# Tuning a nanobody against a bacterial N-acetyltransferase

The surface this nanobody covers, on an N-acetyltransferase from Gammaproteobacteria, is made of loops and short stretches of helix. Prolines and aromatic rings form a nonpolar patch, bordered by mostly positive charges. All structures and binding effects described here come from computation, not from experiments.

Target sequence: MDIDKYRVGLAERKHIRVLPDIERAAAARFPDEVLTPEIRTSTVPVEQLEAAHAEGRLWTAVTATGEPVGFAIAMREADTAFLQEIDVHPAHQKRGLGRQLIAHVIDWAHAQQLAWLTLTTFEYVPWNAPFYSRLGFRKLTECELSRELRERLEEERERGLRQRVAMRLEIGLEPPGDATHATCSRARAS

Starting nanobody: QVKLQESGGGLVQPGESLTLSCAVSVRISDEDVLGWYRQAPGKQREMVASIESDGDTYYLDSVKGRFTVSRDNTKNTVKLQMNSLKPEDTAIYYCNAWIYEDGKYKEYWGQGTQVTVSS

Predicted complex (target, then binder):
Amino acid sequence: MDIDKYRVGLAERKHIRVLPDIERAAAARFPDEVLTPEIRTSTVPVEQLEAAHAEGRLWTAVTATGEPVGFAIAMREADTAFLQEIDVHPAHQKRGLGRQLIAHVIDWAHAQQLAWLTLTTFEYVPWNAPFYSRLGFRKLTECELSRELRERLEEERERGLRQRVAMRLEIGLEPPGDATHATCSRARAS
Amino acid sequence: QVKLQESGGGLVQPGESLTLSCAVSVRISDEDVLGWYRQAPGKQREMVASIESDGDTYYLDSVKGRFTVSRDNTKNTVKLQMNSLKPEDTAIYYCNAWIYEDGKYKEYWGQGTQVTVSS
Repeated sequence: MDIDKYRVGLAERKHIRVLPDIERAAAARFPDEVLTPEIRTSTVPVEQLEAAHAEGRLWTAVTATGEPVGFAIAMREADTAFLQEIDVHPAHQKRGLGRQLIAHVIDWAHAQQLAWLTLTTFEYVPWNAPFYSRLGFRKLTECELSRELRERLEEERERGLRQRVAMRLEIGLEPPGDATHATCSRARAS
Repeated sequence: QVKLQESGGGLVQPGESLTLSCAVSVRISDEDVLGWYRQAPGKQREMVASIESDGDTYYLDSVKGRFTVSRDNTKNTVKLQMNSLKPEDTAIYYCNAWIYEDGKYKEYWGQGTQVTVSS
């Protein structure tokens, strides 16, 4: 890691219009087999970024000179937090910025008194699910999916994305045990 | 054309160890991600372990504490040390590489090596 020359925190309004360029740059490094041309050029609409900024749920990583090079946007879905998008410009990756952006999302979710942070991601892309697993996220089984997560995964499949999974992180002092997950198929007692 | 060649597979008894090795035909860079997948008969291929140049690793839950992935960029190799092997570890093991070139990753696979842990 180079010296600590980045600042990570709440986004500034003046940076919003640059965030789609960061998203496109991050998407450009995926293999052609993973992203369709439509998805590779798709970005979070600016009006959504503006709303997230106004609500304090948009974060940026900026260089010492104030140039934004990464961002994260989150939302509340029912009683859980959802990480909608996170990107770091390829020239600034592998410097811990993704971890720092997620840390801010976790703090925000904790302040909302939400127990869970969820996301959807590619299961086998090295900087996707494996990265989130190192941060304590766990892949969800079919019966663990909320209606919102199920609908999102279905929409992604219809758009041509393959091998997507939902993942969840427990927010709090200590994660609960996983024994209850083995009972989800039994909850359908006849 | 990037080629991956696995070696070190074989038949072992439960509790024994094996070391898998994978030779990569091109110079491995700090941008590249290397790893191992496996596929048992009738099951989907699953990621077993991966390693980045900064030492960040991922392990499948069922192998954590028993398997160790390592890489040597100067020898263009990635290794998987498999300890305390169980019959459930029986599978074809594939070397996998994500090679970064010209701003984009390309994914490459080896042909696989059989690991059989007798019951």

Residues are numbered sequentially along each chain, not by an antibody scheme, and mutations are always in the binder.

At the start, the binder's W98 in CDR3 lies against the target's P31, V125, P126 and W127, while nearby Y100 and Y105 meet the target's R29. In CDR2, E52 and D56 pair with the target's R134. Framework residues Y37, R45 and M47 gather around the target's Y124.

## The CDR2 charges and the CDR3 rings

E52->L/Y105->F is predicted to diminish binding relative to the starting design. Leucine in CDR2 touches the target's P126 and R134 but cannot form glutamate's salt bridges to K94 and R134. In CDR3, F105 keeps the backbone hydrogen bond to the target's R29 but loses P31. The lost charge pairing is a plausible cost, though either mutation could contribute.

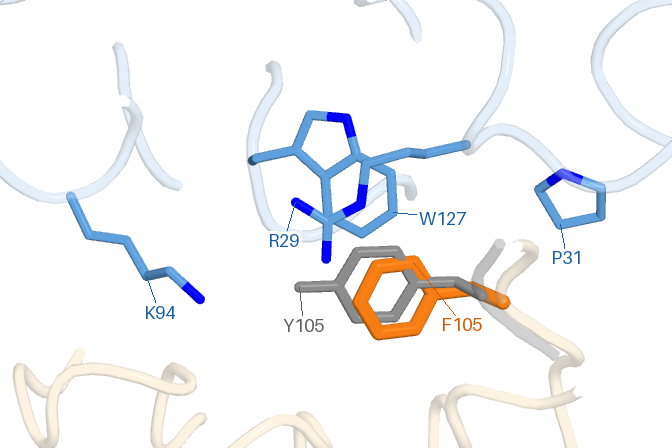
Y105->F near the target's R29, P31, K94 and W127, with the old side chain gray, the new one orange and target residues blue. In every panel, a dashed line is a polar contact in that particular model; the description keeps to bonds found in a majority of the models.

With W98->F/Y105->D, computed binding goes down sharply. The smaller ring at 98 no longer reaches the target's V125. D105 gains a salt bridge to the target's R29, while the binder's E52 loses its bridge to K94. Burying a carboxylate beside the target's P31 and W127 may cost more than the new pairing repays.

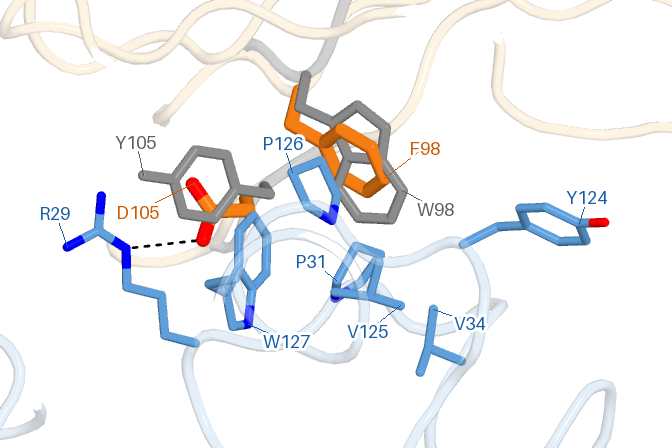
W98->F and Y105->D with the target's R29, P31, V34 and Y124 through W127.

D30->E/Y100->W is expected to give a weaker binder. Position 30, in CDR1, has no lasting contact with either acid. W100 rests against the target's R29 just as tyrosine does, and the binder's K104 picks up the target's F30. These contacts do not explain the decline.

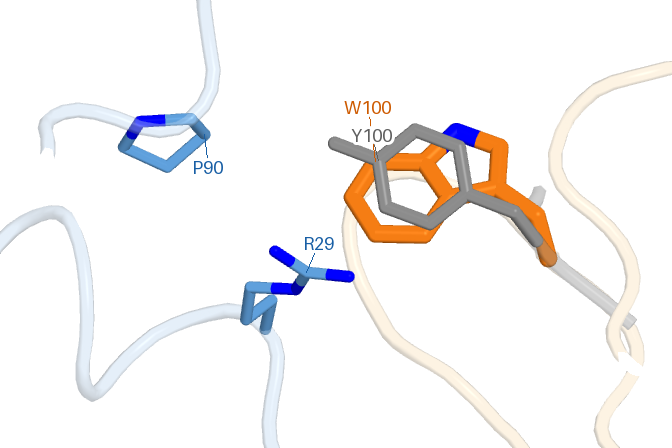
Y100->W beside the target's R29 and P90.

Computed binding also goes down for E52->F/S53->G, both in CDR2. F52 trades the salt bridges for nonpolar contact with the target's P126. Position 53 stays clear of the target, although glycine could loosen the loop. A neutral ring seems a poor substitute for an acid between positive side chains.

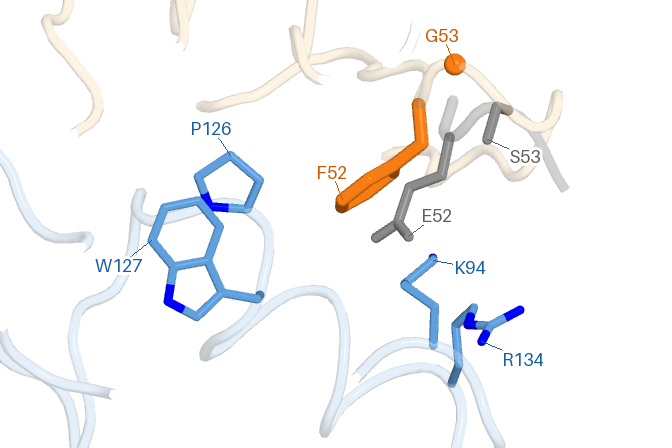
E52->F and S53->G near the target's K94, P126, W127 and R134.

E52->F/Y105->I is predicted to diminish binding severely. The nanobody cannot be placed reliably on the target, so there are no new contacts to interpret. Removing a CDR2 charge and a flat CDR3 ring together may weaken both sides of the interface.

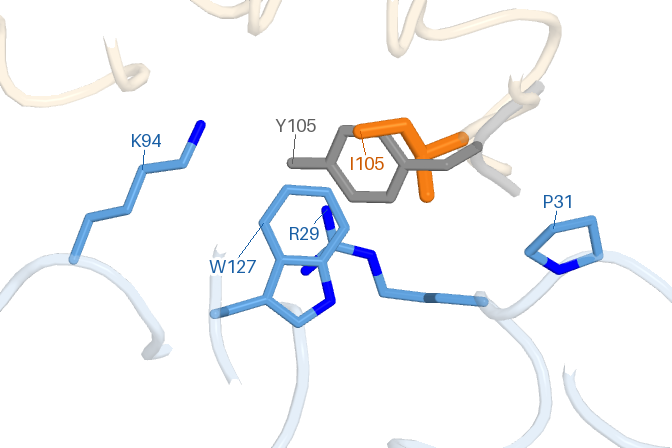
Y105->I with the target's R29, P31, K94 and W127.

## The rim of the nonpolar patch

The design S53->F/Y58->F is expected to be a much weaker binder. F53 newly reaches the target's K94 and W127, while neighboring E52 loses its salt bridge to K94, perhaps crowded by the ring. Without its hydroxyl, CDR2 residue 58 keeps the target's S133 but gives up P130. Added nonpolar contact can come at the expense of existing interactions.

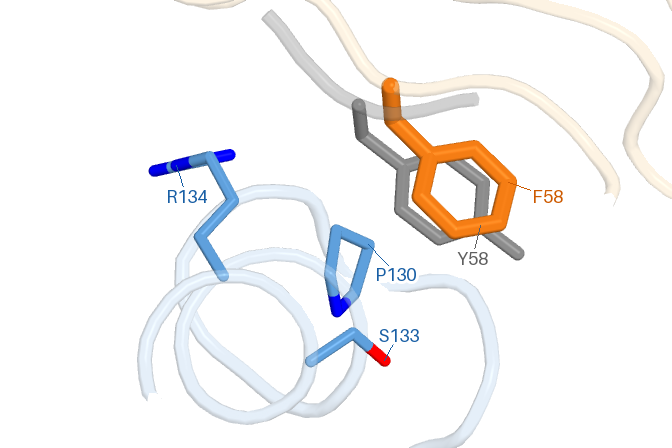
Y58->F beside the target's P130, S133 and R134.

For E31->F/K104->L, computed binding goes down. CDR1 position 31 makes no consistent contact before or after. In CDR3, L104 touches the target's F30 and P31 and removes lysine's likely repulsion from R40, but sacrifices the salt bridge to D32. The whole nanobody shifts, bringing its framework toward the target's Q163 and E123. Its W98 loses the target's P31 and V125, suggesting that the original charge pair helps position CDR3.

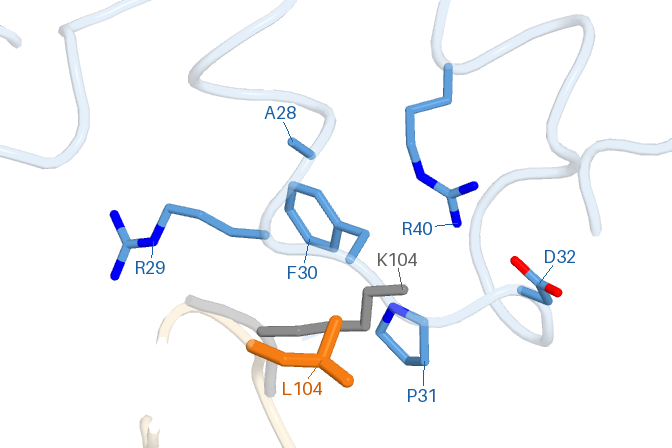
K104->L with the target's A28 through D32 and R40.

D30->G/V33->I leaves predicted binding about the same. Both lie in CDR1, where G30 stays away from the target as aspartate does. Isoleucine's extra carbon extends the contact at 33 from the target's P126 to W127. That gain may be small, or offset by glycine's flexibility. The starting sequence remains the best design so far.

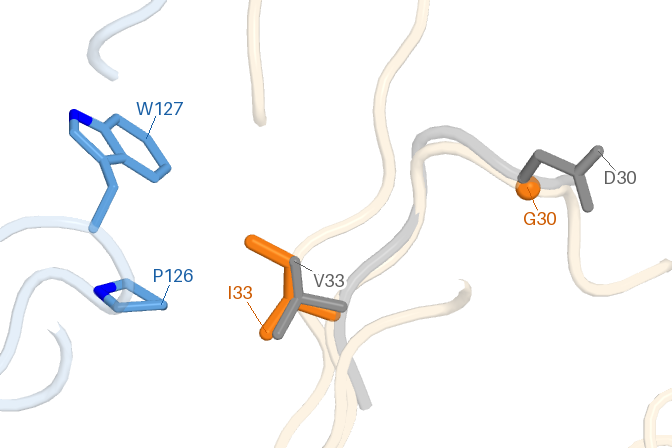
V33->I and D30->G, shown with the target's P126 and W127.

## Around the target's R134 and R29

D56->E/Y105->H is predicted to diminish binding greatly. The longer CDR2 acid pairs with the target's R99 as well as R134, but no longer nestles against R134, and the binder's E52 loses K94. H105 keeps its backbone hydrogen bond but loses nonpolar contact with the target's R29 and P31. A smaller, more polar ring probably covers this surface less well.

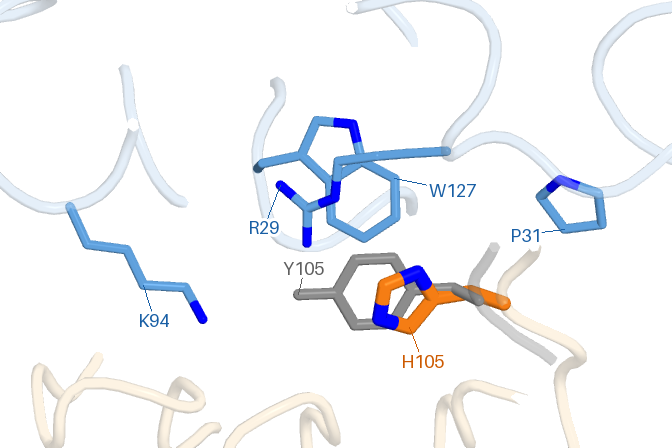
Y105->H near the target's R29, P31, K94 and W127.

I28->L/E52->F is expected to make a weaker binder. CDR1 position 28 remains off the interface, and F52 now leans on the target's P130 and R134. The binder's E31 and D54 take over the salt bridges to K94 and R134, respectively, but its Y58 loses P130 and its Y105 loses P31. Restoring charge pairs from other positions apparently does not compensate.

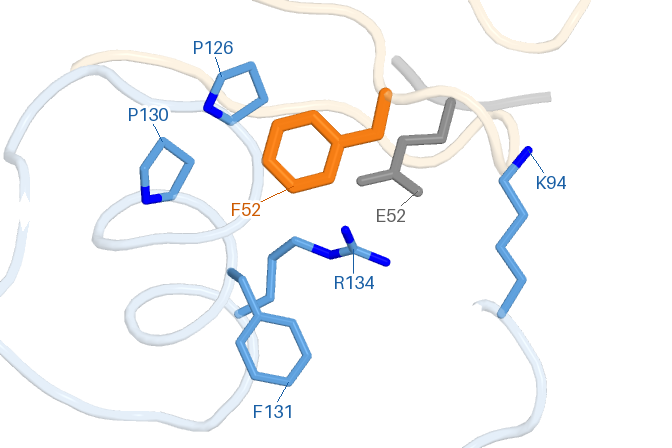
E52->F among the target's K94, P126, P130, F131 and R134.

With T57->A/Y100->L, computed binding goes up. CDR2 position 57 only grazes the target's R134 as either residue, and L100 meets the target's R29 as tyrosine does. Leucine may suit the arginine's hydrocarbon stem better than a bulky ring, consistent with the tryptophan design. However, the contacts show no clear cause, and alanine may share the credit. Both mutations are carried forward as the best design so far.

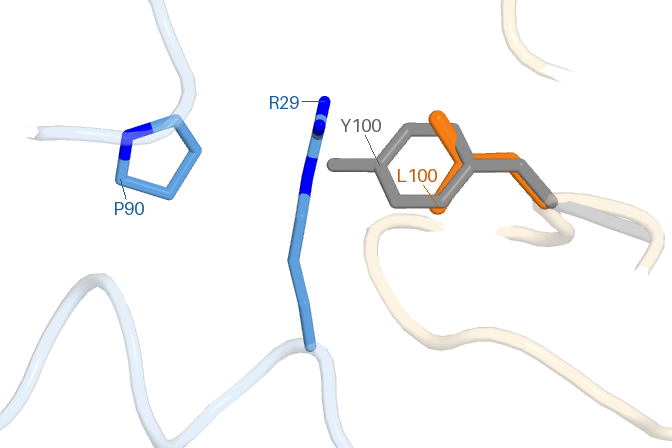
Y100->L beside the target's R29 and P90.

## CDR2 and the target's P126 to R134 stretch

Against this new reference, S50->E/E52->A is predicted to diminish binding sharply. CDR2 position 50, previously out of contact, now brings an acid to the fringe of the target's P126 and P130, which offer no countercharge. A52 merely brushes R134, with no salt bridge. The binder's Y37 and M47 lose nonpolar contact with the target's Y124, and M47 also loses P130, so moving the charge seems to unsettle the framework.

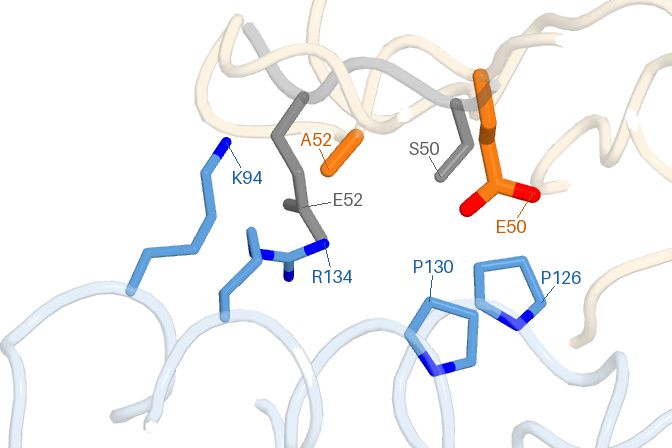
S50->E and E52->A with the target's K94, P126, P130 and R134.

Y58->N/Y105->F is expected to be a weaker binder than the best design so far. N58 keeps the target's P130 and hydrogen bonds to R134 but leaves S133, while the binder's M47 loses Y124. F105 retains tyrosine's contacts here, which points tentatively to position 58, where a small amide covers less of the helix.

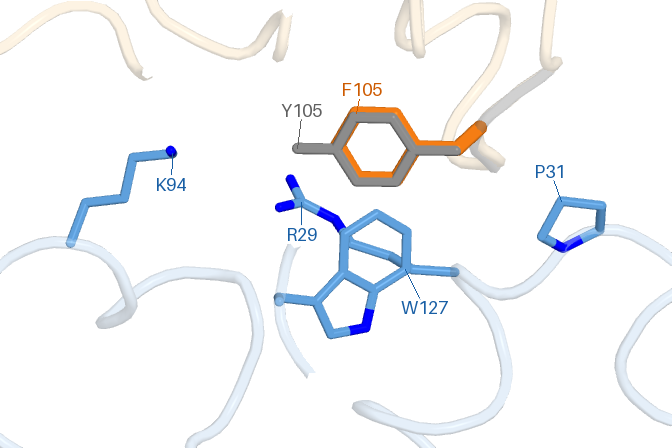
Y105->F shown with the target's R29, P31, K94 and W127.

V33->I/D56->S is predicted to boost binding. I33 again spans the target's P126 and W127. S56 gives up the salt bridge to R134 and hardly reaches it, while the binder's E52 still pairs with that arginine. The acid at 56 may be redundant and costly to strip of water. Since the earlier I33 design has a different partner mutation and background, neither change can claim the gain alone. Both join A57 and L100 in the best design so far.

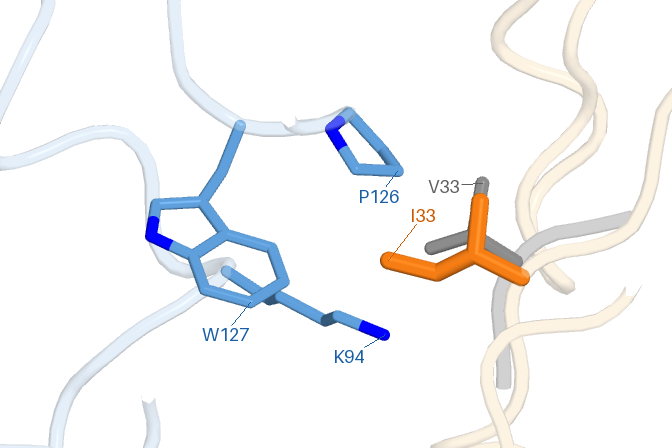
V33->I near the target's K94, P126 and W127.

On that background, E52->F/Y105->F makes computed binding go down. F52 exchanges the salt bridge to the target's R134 for contact with P126, and the binder's D30 loses a backbone hydrogen bond to K94. F105 preserves tyrosine's contacts, so the missing charge is the likelier cause.

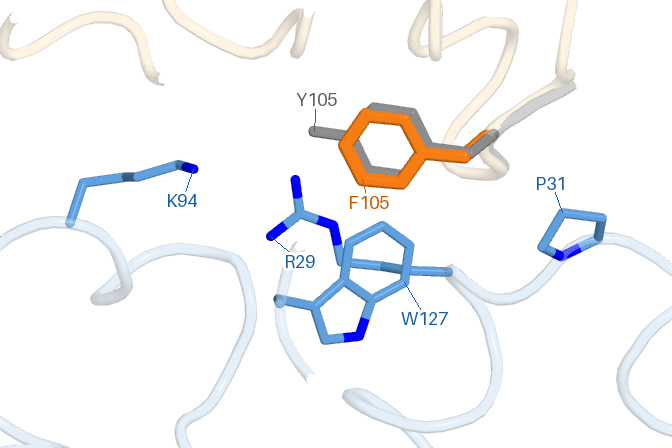
Y105->F beside the target's R29, P31, K94 and W127.

## The assembled interface

The best design overall carries V33->I/D56->S/T57->A/Y100->L. It is expected to be a much stronger binder than the start, and its interface is modelled with confidence.

Final nanobody: QVKLQESGGGLVQPGESLTLSCAVSVRISDEDILGWYRQAPGKQREMVASIESDGSAYYLDSVKGRFTVSRDNTKNTVKLQMNSLKPEDTAIYYCNAWILEDGKYKEYWGQGTQVTVSS

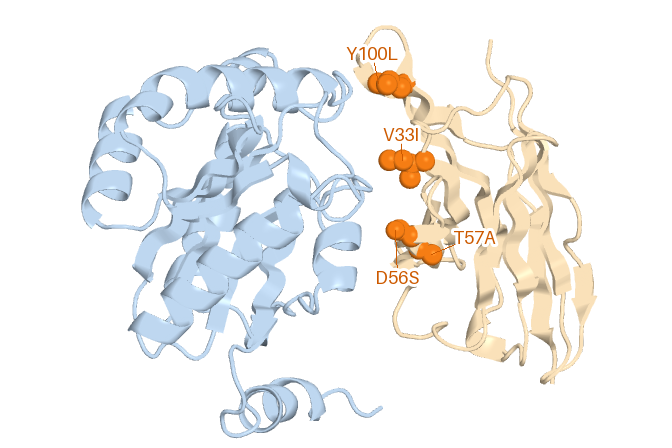
The final complex, with the target pale blue, the binder pale orange and the mutated side chains as orange spheres.

The predictions favor nonpolar coverage of the target's P31 and V125 to W127, supplied by the binder's W98 and Y105 and extended by I33. They favor keeping an acid at binder position 52 for the target's R134, lysine at 104 for D32, and tyrosine at 58 for P130 and S133. Framework Y37, R45 and M47 hold the target's Y124, though they are never varied. Leucine suits binder position 100, and small neutral residues suit 56 and 57.

The predictions disfavor removing the acid at 52, shrinking W98, replacing Y105, and adding charge at 50 or bulk at 53. Because mutations come in pairs, each preference is an inference. Overall, this target appears to favor snug nonpolar contact and a few well-placed charges over simply adding salt bridges or rings.